Tuning a minibinder against GidA

The target is the tRNA uridine 5-carboxymethylaminomethyl modification enzyme GidA from Alistipes sp., possibly just one domain of it.

Target sequence: MQKKSLVESLVAFARDLSVKAAEINDYLKTIGSDPLTQGRKLHDILMRNNTSFETLQEVLPKLKKFIEKNGMNEEVIEEAEIQIKYKGYIEREKFIAEKLHRLENISIPDNFDYFSMNALTIEARQKLDRIRPTTIGQASRIPGVSPADVNVLLVKFGR

Starting minibinder: ESRAKKLARILKDLAKLLKRRGKRKLKRAGGNSKAEALQRKFDDYLDSVLSQADALADSDDDESIFVLLQALRQLLEMAEAFDEEVAKSQ

The predicted pose of the binder on its target:
């Protein structure tokens, strides 16, 4: 509970902190990233390649002070990065969210014979047969069903 | 950069991050056999993602994007399950 509260506060701080071009452009150059032409929120900078809270603390004193003031450890910092870079990316990409919604709900017949699909791995056939997911979205969340297996199911049922 | 290729790069970056993170957390937890089993399943899935992401990104179609996004969500869910199991060691 306390860890989740600290993670949320660091994510909120990153959304609120404005970073000026003069503060960050030397850092961006060293990591091979394009310079800012105007101020940006820290969370937008964190979505760039090769950025991290660890390295950004060394060039953004307000970030360093906030982390130290709140006693945020490595785990809190890492979890906030994951939320900003990866969970936030999914939520922000409007077109991706629309495509995921439509494809996730494609139905799989209850009585489908997975062992007839040689393109699936043996592990995928066994788990799909045992679990009997009703949609592609459910199938994609089964451990042992690989990305290639999900694609095979989409080709079969997504027409 | 196409959207599918950008997503594949993001997915591979997350997979590498979660591999290192999992090893670190297991060392700190010490002797949690359920967490070790989850990490082995996670490593198998990570390997499938790393081997398949580039081929899936060759097509910038709706199906390829869906598969890559589901892999991204699956990685995050497996990391949460691993974290919950590691937390029991405290």
């Amino acid at each position: 509970m306390q860890k989740k509260s600290l993670v949320e506060s660091l994510v909120a701080f990153a959304r609120d902190l404005s970073v000026k071009a003069a503060e960050i452009n030397d850092y961006l150059k060293t990591i091979g990233s394009d310079p800012l032409t105007q101020g940006r929120k820290l969370h937008d900078i964190l979505m760039r390649n090769n950025t991290s809270f660890e390295t950004l603390q060394e060039v953004l004193p307000k970030l360093k002070k906030f982390i130290e003031k709140n006693g945020m450890n490595e785990e809190v910092i890492e979890e906030a990065e994951i939320q900003i870079k990866y969970k936030g990316y999914i939520e922000r990409e409007k077109f991706i969210a629309e495509k995921l919604h439509r494809l996730e709900n494609i139905s799989i017949p209850d009585n489908f014979d997975y062992f007839s699909m040689n393109a699936l791995t043996i592990e995928a056939r066994q788990k799909l047969d045992r679990i009997r997911p009703t949609t592609i979205g459910q199938a994609s969340r089964i451990p042992g069903v690989s990305p290639a297996d999900v694609n095979v199911l989409l080709v079969k049922f997504g027409r | 950069e196409s959207r599918a290729k950008k997503l594949a790069r993001i997915l591979k970056d997350l997979a590498k991050l979660l591999k290192r993170r999992g090893k670190r957390k297991l060392k700190r937890a010490g002797g949690n056999s359920k967490a070790e089993a989850l990490q082995r399943k996670f490593d198998d899935y990570l390997d499938s993602v790393l081997s398949q992401a580039d081929a899936l990104a060759d097509s910038d179609d709706d199906e390829s994007i869906f598969v890559l996004l589901q892999a991204l969500r699956q990685l995050l869910e497996m990391a949460e399950a691993f974290d919950e199991e590691v937390a029991k060691s405290q």

Every structure and binding outcome here is computed rather than measured.

1. Q: True or false: Glu63Leu is predicted to outperform the starting design, our current lead. A: False, the two tie. On the binder's third helix, glutamate and leucine both rest against the target's Leu154, so that contact seems not to need a charge.

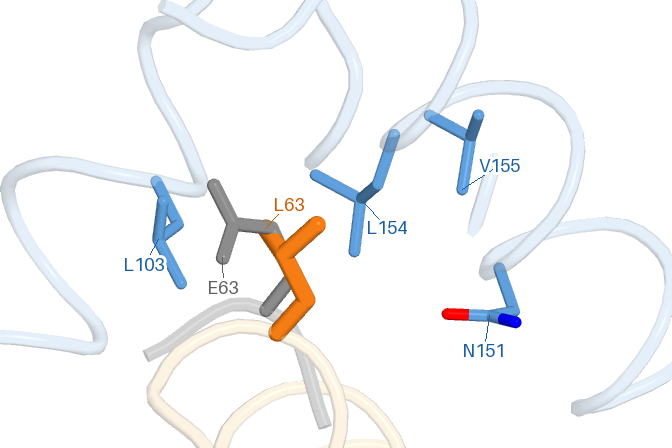
Glu63Leu near the target's Asn151 and Leu154, with the old side chain gray, the new one orange and target residues blue. Throughout, dashed lines are the polar contacts of just the one model drawn; some don't hold up in repeat predictions, and the text doesn't count them.

2. Q: Would Arg21Glu make predicted binding worse or better? A: Far worse. This first-helix arginine lies against the target's Glu78 and forms a salt bridge with Glu79. With glutamate, the complex cannot be placed reliably, probably because an acid now faces other acids.

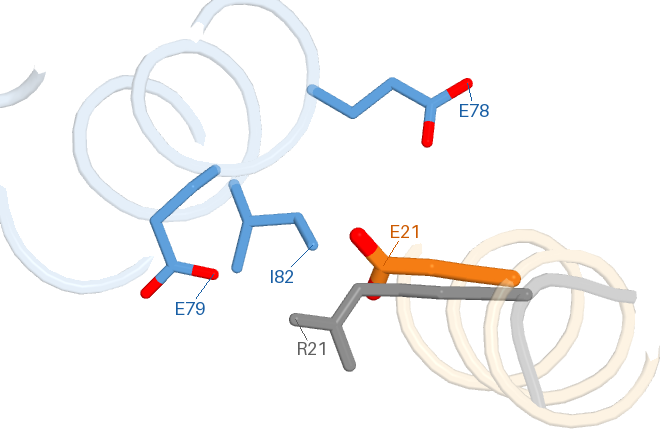
Arg21Glu with the target's Glu78, Glu79 and Ile82.

3. Q: Does Leu72Ile improve or worsen modelled binding? A: Neither, it looks neutral. Leucine on the third helix touches the target's Tyr86 and Ile90. Isoleucine, which branches closer to the backbone, keeps only Ile90, and other contacts reshuffle at no clear cost.

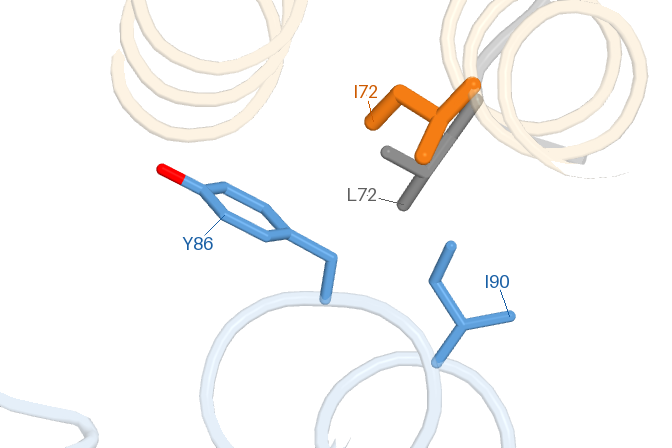
Leu72Ile beside the target's Tyr86 and Ile90.

4. Q: Does the Leu72Met variant lose predicted affinity? A: No, affinity is preserved. Flexible methionine reaches the target's Tyr86 and Ile90 just as leucine does. This spot appears to accept hydrophobic side chains of several shapes, and the current lead keeps leucine.

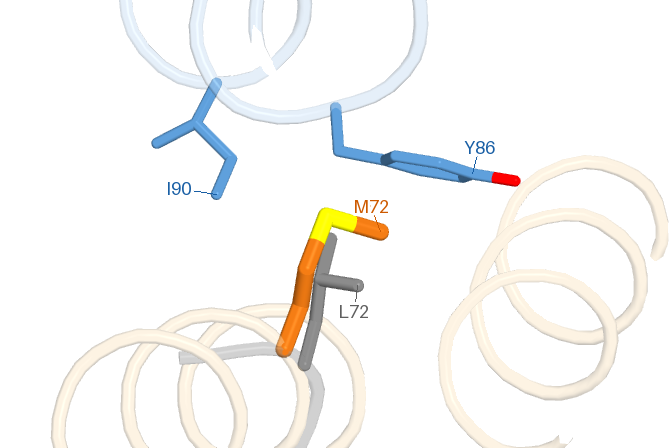
Leu72Met beside the target's Tyr86 and Ile90.

5. Q: True or false: Arg24Tyr would beat the current lead in predicted binding. A: False, it underperforms. Arg24, on the first helix, forms a salt bridge with the target's Glu78, whereas tyrosine finds no lasting partner. Losing that charge pair is the likely cost.

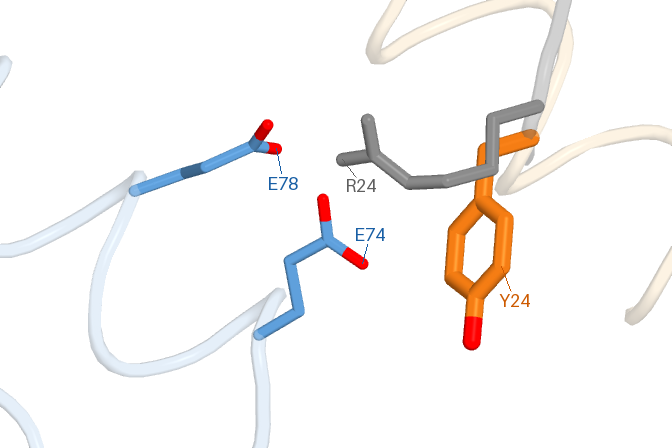
Arg24Tyr near the target's Glu74 and Glu78.

6. Q: Would Phe66Tyr leave computed binding worse or better? A: Neither. The third-helix phenylalanine nestles among the target's Leu100, Leu103, Glu104, Ile136 and Leu154. Tyrosine keeps these neighbours and adds a hydrogen bond to Glu104, which may only repay the cost of taking its hydroxyl out of water.

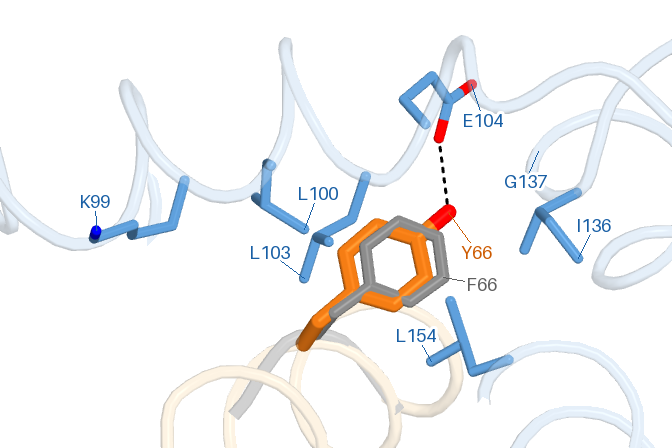
Phe66Tyr among the target's Leu100, Leu103, Glu104, Ile136 and Leu154.

7. Q: Is Asp13Ile expected to improve or worsen binding? A: It worsens it. The first-helix aspartate only grazes the target's Tyr86, yet with isoleucine there is no dependable docked arrangement. So faint a contact does not explain the loss.

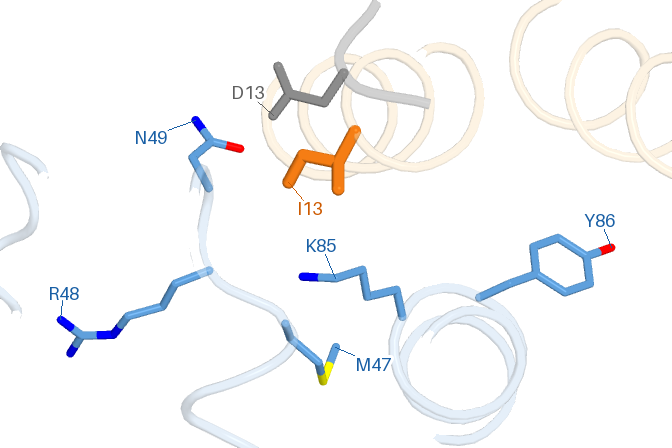
Asp13Ile near the target's Arg48, Lys85 and Tyr86.

8. Q: Does Gln74Met cost any modelled affinity? A: No, it holds steady. Glutamine on the third helix leans against the target's Arg141. Methionine does too and also reaches Pro143, but the extra nonpolar contact brings no clear benefit.

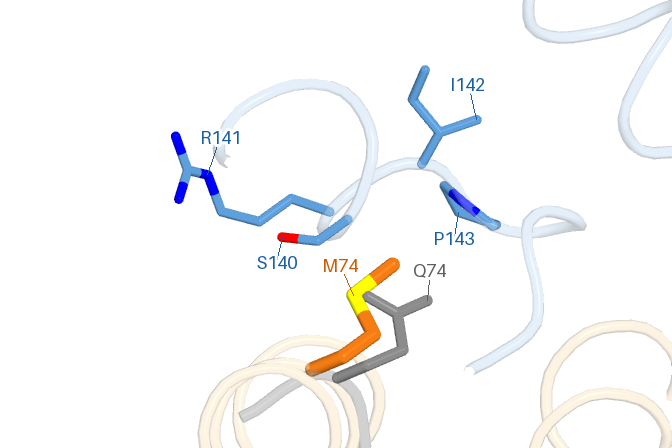
Gln74Met with the target's Arg141 and Pro143.

9. Q: True or false: Arg9His is predicted to bind better than the current lead. A: False, they come out level. The first-helix arginine hydrogen-bonds to Asn49 in a target loop, which the shorter histidine merely brushes. That bond seems dispensable.

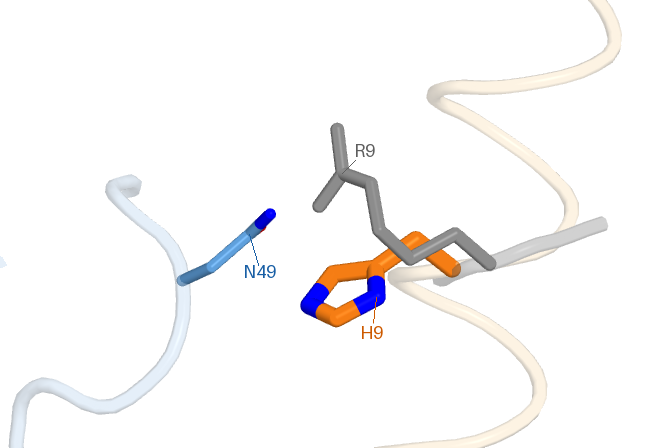
Arg9His next to the target's Asn49.

10. Q: Would Gln74Asp make the binder worse or better in the predictions? A: Neither. Aspartate turns glutamine's contact with the target's Arg141 into a salt bridge. The binder also shifts, however, and its Tyr45 and Gln52 lose touch with the target's Pro147 and Ala148, respectively. The gain and losses may cancel.

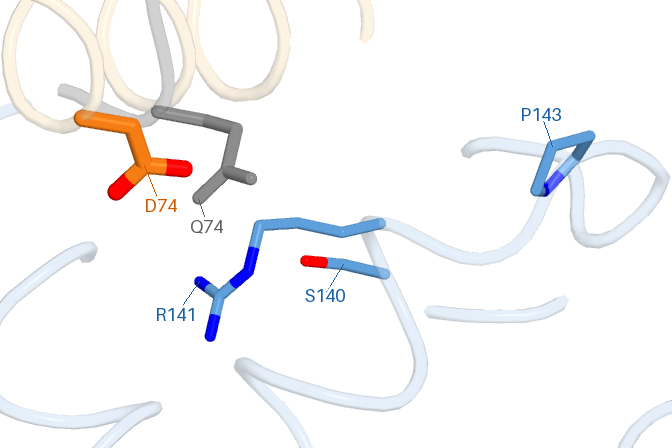
Gln74Asp with the target's Ser140, Arg141 and Pro143.

11. Q: Does Gln52Phe help or harm computed binding? A: It looks neutral. The second-helix glutamine touches the target's Ala148 and hydrogen-bonds to its backbone. Phenylalanine gives up the bond but spreads across Pro147, Ala148 and Asn151, apparently an even trade.

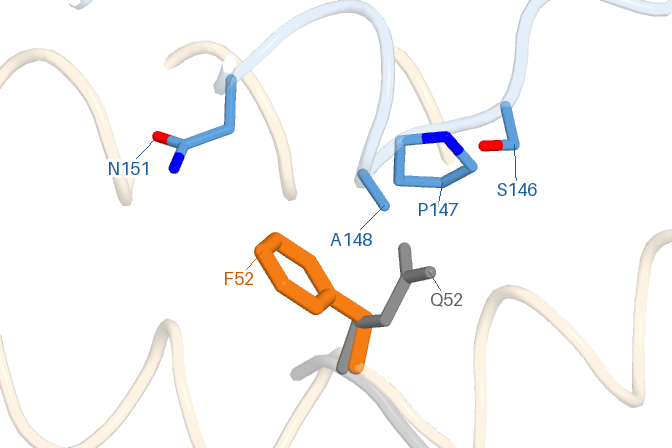
Gln52Phe by the target's Pro147, Ala148 and Asn151.

12. Q: Does the Val49Ser variant lose predicted affinity? A: No, it gains affinity and becomes the current lead. Valine on the second helix presses against the target's Pro147, which serine hardly reaches. The binder's Ser48 now meets Pro147 and takes over Gln52's hydrogen bond to the target's Ala148 backbone. The binder's Tyr45 also gains the target's Ser146, while its Leu56 loses contact. A smaller side chain may let this helix settle more favorably.

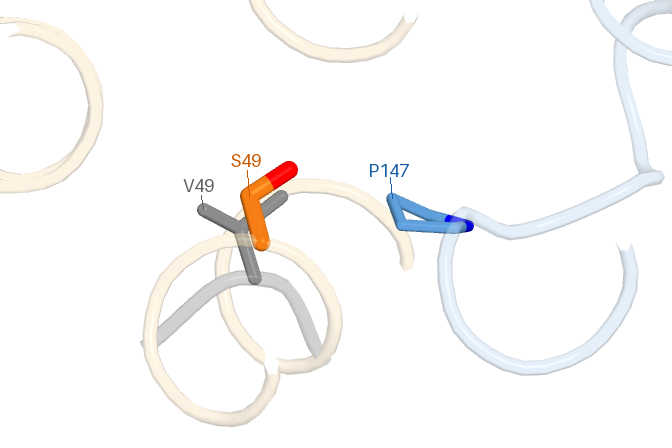
Val49Ser opposite the target's Pro147.

13. Q: True or false: adding Leu69Ala would outperform the current lead in modelled binding. A: True, by a wide margin, and this candidate takes over with both swaps. In the Val49Ser design, this third-helix leucine touches the target's Ile96, while alanine sits against Leu100 instead. The binder's Ile65 picks up the target's Phe95 and Lys99, though a few first-helix contacts slip away. Plausibly, leucine's bulk was keeping the third helix from seating well.

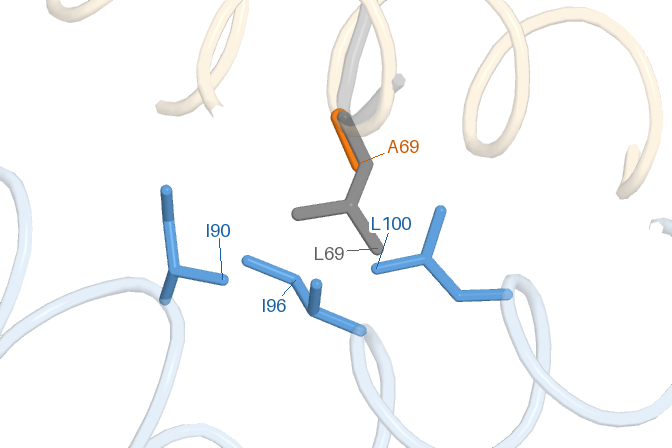
Leu69Ala near the target's Ile90, Ile96 and Leu100.

14. Q: Would Arg24Leu make expected binding worse or better? A: Much worse. Leucine cannot replace arginine's salt bridge to the target's Glu78, and the binder's placement becomes uncertain. Together with the tyrosine candidate, this suggests that position 24 needs its positive charge.

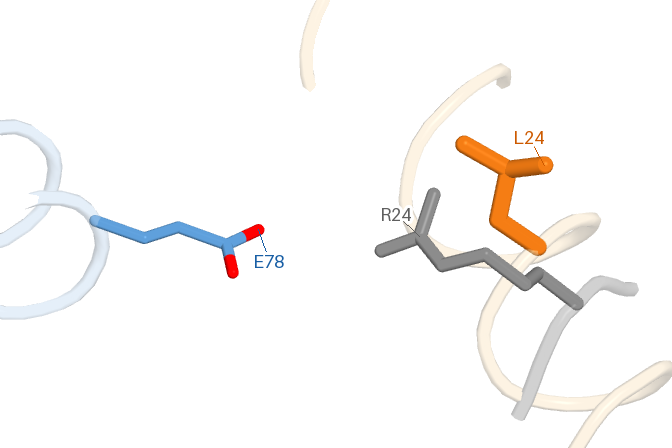
Arg24Leu facing the target's Glu78.

15. Q: Does Leu17Phe improve or worsen predicted binding? A: Neither. The first-helix leucine touches the target's Ile82, and phenylalanine keeps that contact while extending to Glu78. There seems to be room for a ring, but little reward for it.

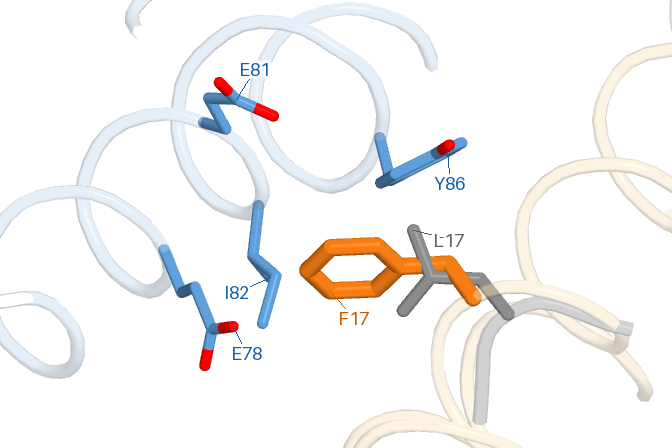
Leu17Phe with the target's Glu78 and Ile82.

16. Q: Does the Ile10Glu variant lose computed affinity? A: Yes, a great deal. Isoleucine on the first helix lies against the target's Tyr86 and Tyr89. Glutamate keeps Tyr89 and forms a salt bridge with Arg92, but loses Tyr86, and the binder's Arg21 loses its bridge to the target's Glu78. A charge is probably a poor fit for this aromatic patch, even with a partner nearby.

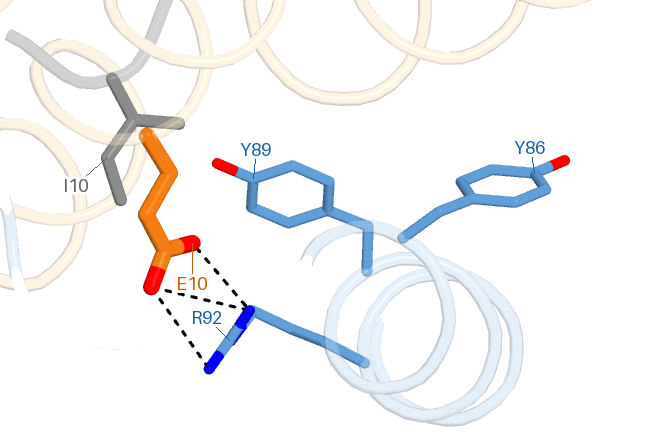
Ile10Glu among the target's Tyr86, Tyr89 and Arg92.

17. Q: True or false: Glu63Gln is expected to bind better than the current lead. A: False, it is a tie. Glutamine keeps glutamate's contact with the target's Leu154, as leucine did earlier, so charge again seems unimportant here.

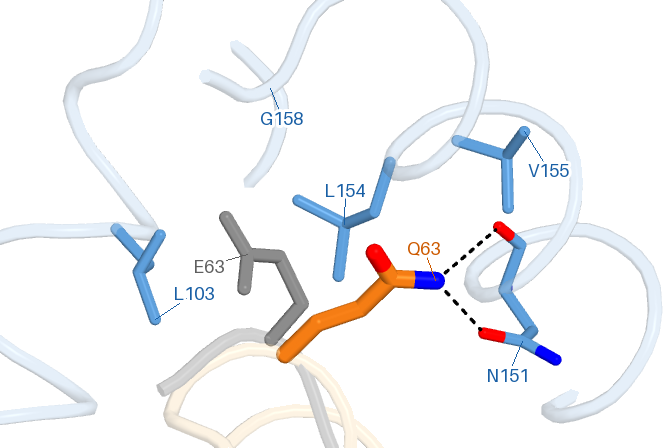
Glu63Gln near the target's Leu103, Asn151 and Leu154.

18. Q: Would Arg73Leu make modelled binding worse or better? A: Far worse. This third-helix arginine touches the target's Leu100 and forms a salt bridge with Glu104, although it sits near the like-charged Arg141. Leucine keeps Leu100 and adds Ile90 but loses the bridge, and the binder's Tyr45 and Ser48 come away from the target's Pro147. The bridge appears to be worth more than the added hydrophobic contact.

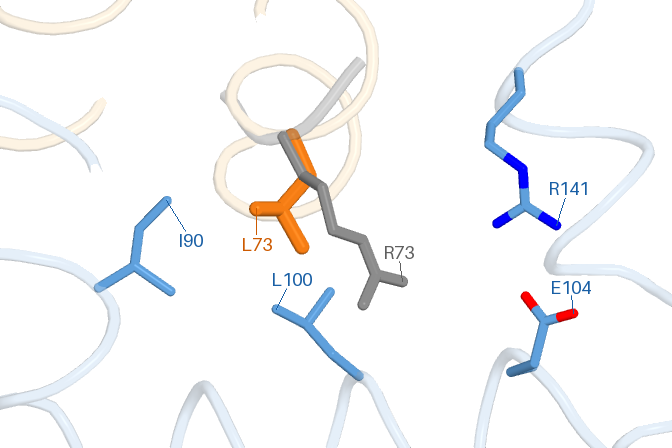
Arg73Leu with the target's Ile90, Leu100, Glu104 and Arg141.

The best design overall carries Val49Ser and Leu69Ala. It is predicted to bind far better than the start, with a confidently modelled interface.

Final minibinder: ESRAKKLARILKDLAKLLKRRGKRKLKRAGGNSKAEALQRKFDDYLDSSLSQADALADSDDDESIFVLAQALRQLLEMAEAFDEEVAKSQ

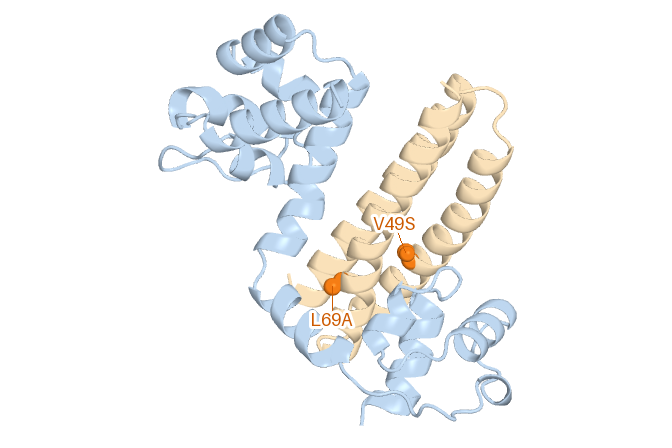
The final complex, with the target pale blue, the binder pale orange and the swapped side chains, Ser49 and Ala69, as orange spheres.

So what does this target want? The predictions favor positive charges opposite its acidic residues: the binder's Arg21 and Arg24 facing the target's Glu78 and Glu79, and Arg73 facing Glu104. They also favor a nonpolar side chain such as isoleucine at binder position 10, against the target's Tyr86 and Tyr89. Either aromatic ring tried at binder position 66 suits the largely hydrophobic site around the target's Leu100 and Leu154, and positions 17 and 72 accept more than one hydrophobic shape.

The predicted gains come from smaller side chains: serine at binder position 49, by the target's Pro147, and alanine at 69, by Leu100. Binder positions 9, 52, 63 and 74 tolerate the swaps tried without benefiting from them.

The predictions argue against reversing the charge at binder position 21, removing it at 24 or 73, putting an acid at 10, or replacing Asp13 with isoleucine. They also caution against trusting a new hydrogen bond or salt bridge on its own, since what it displaces can matter as much.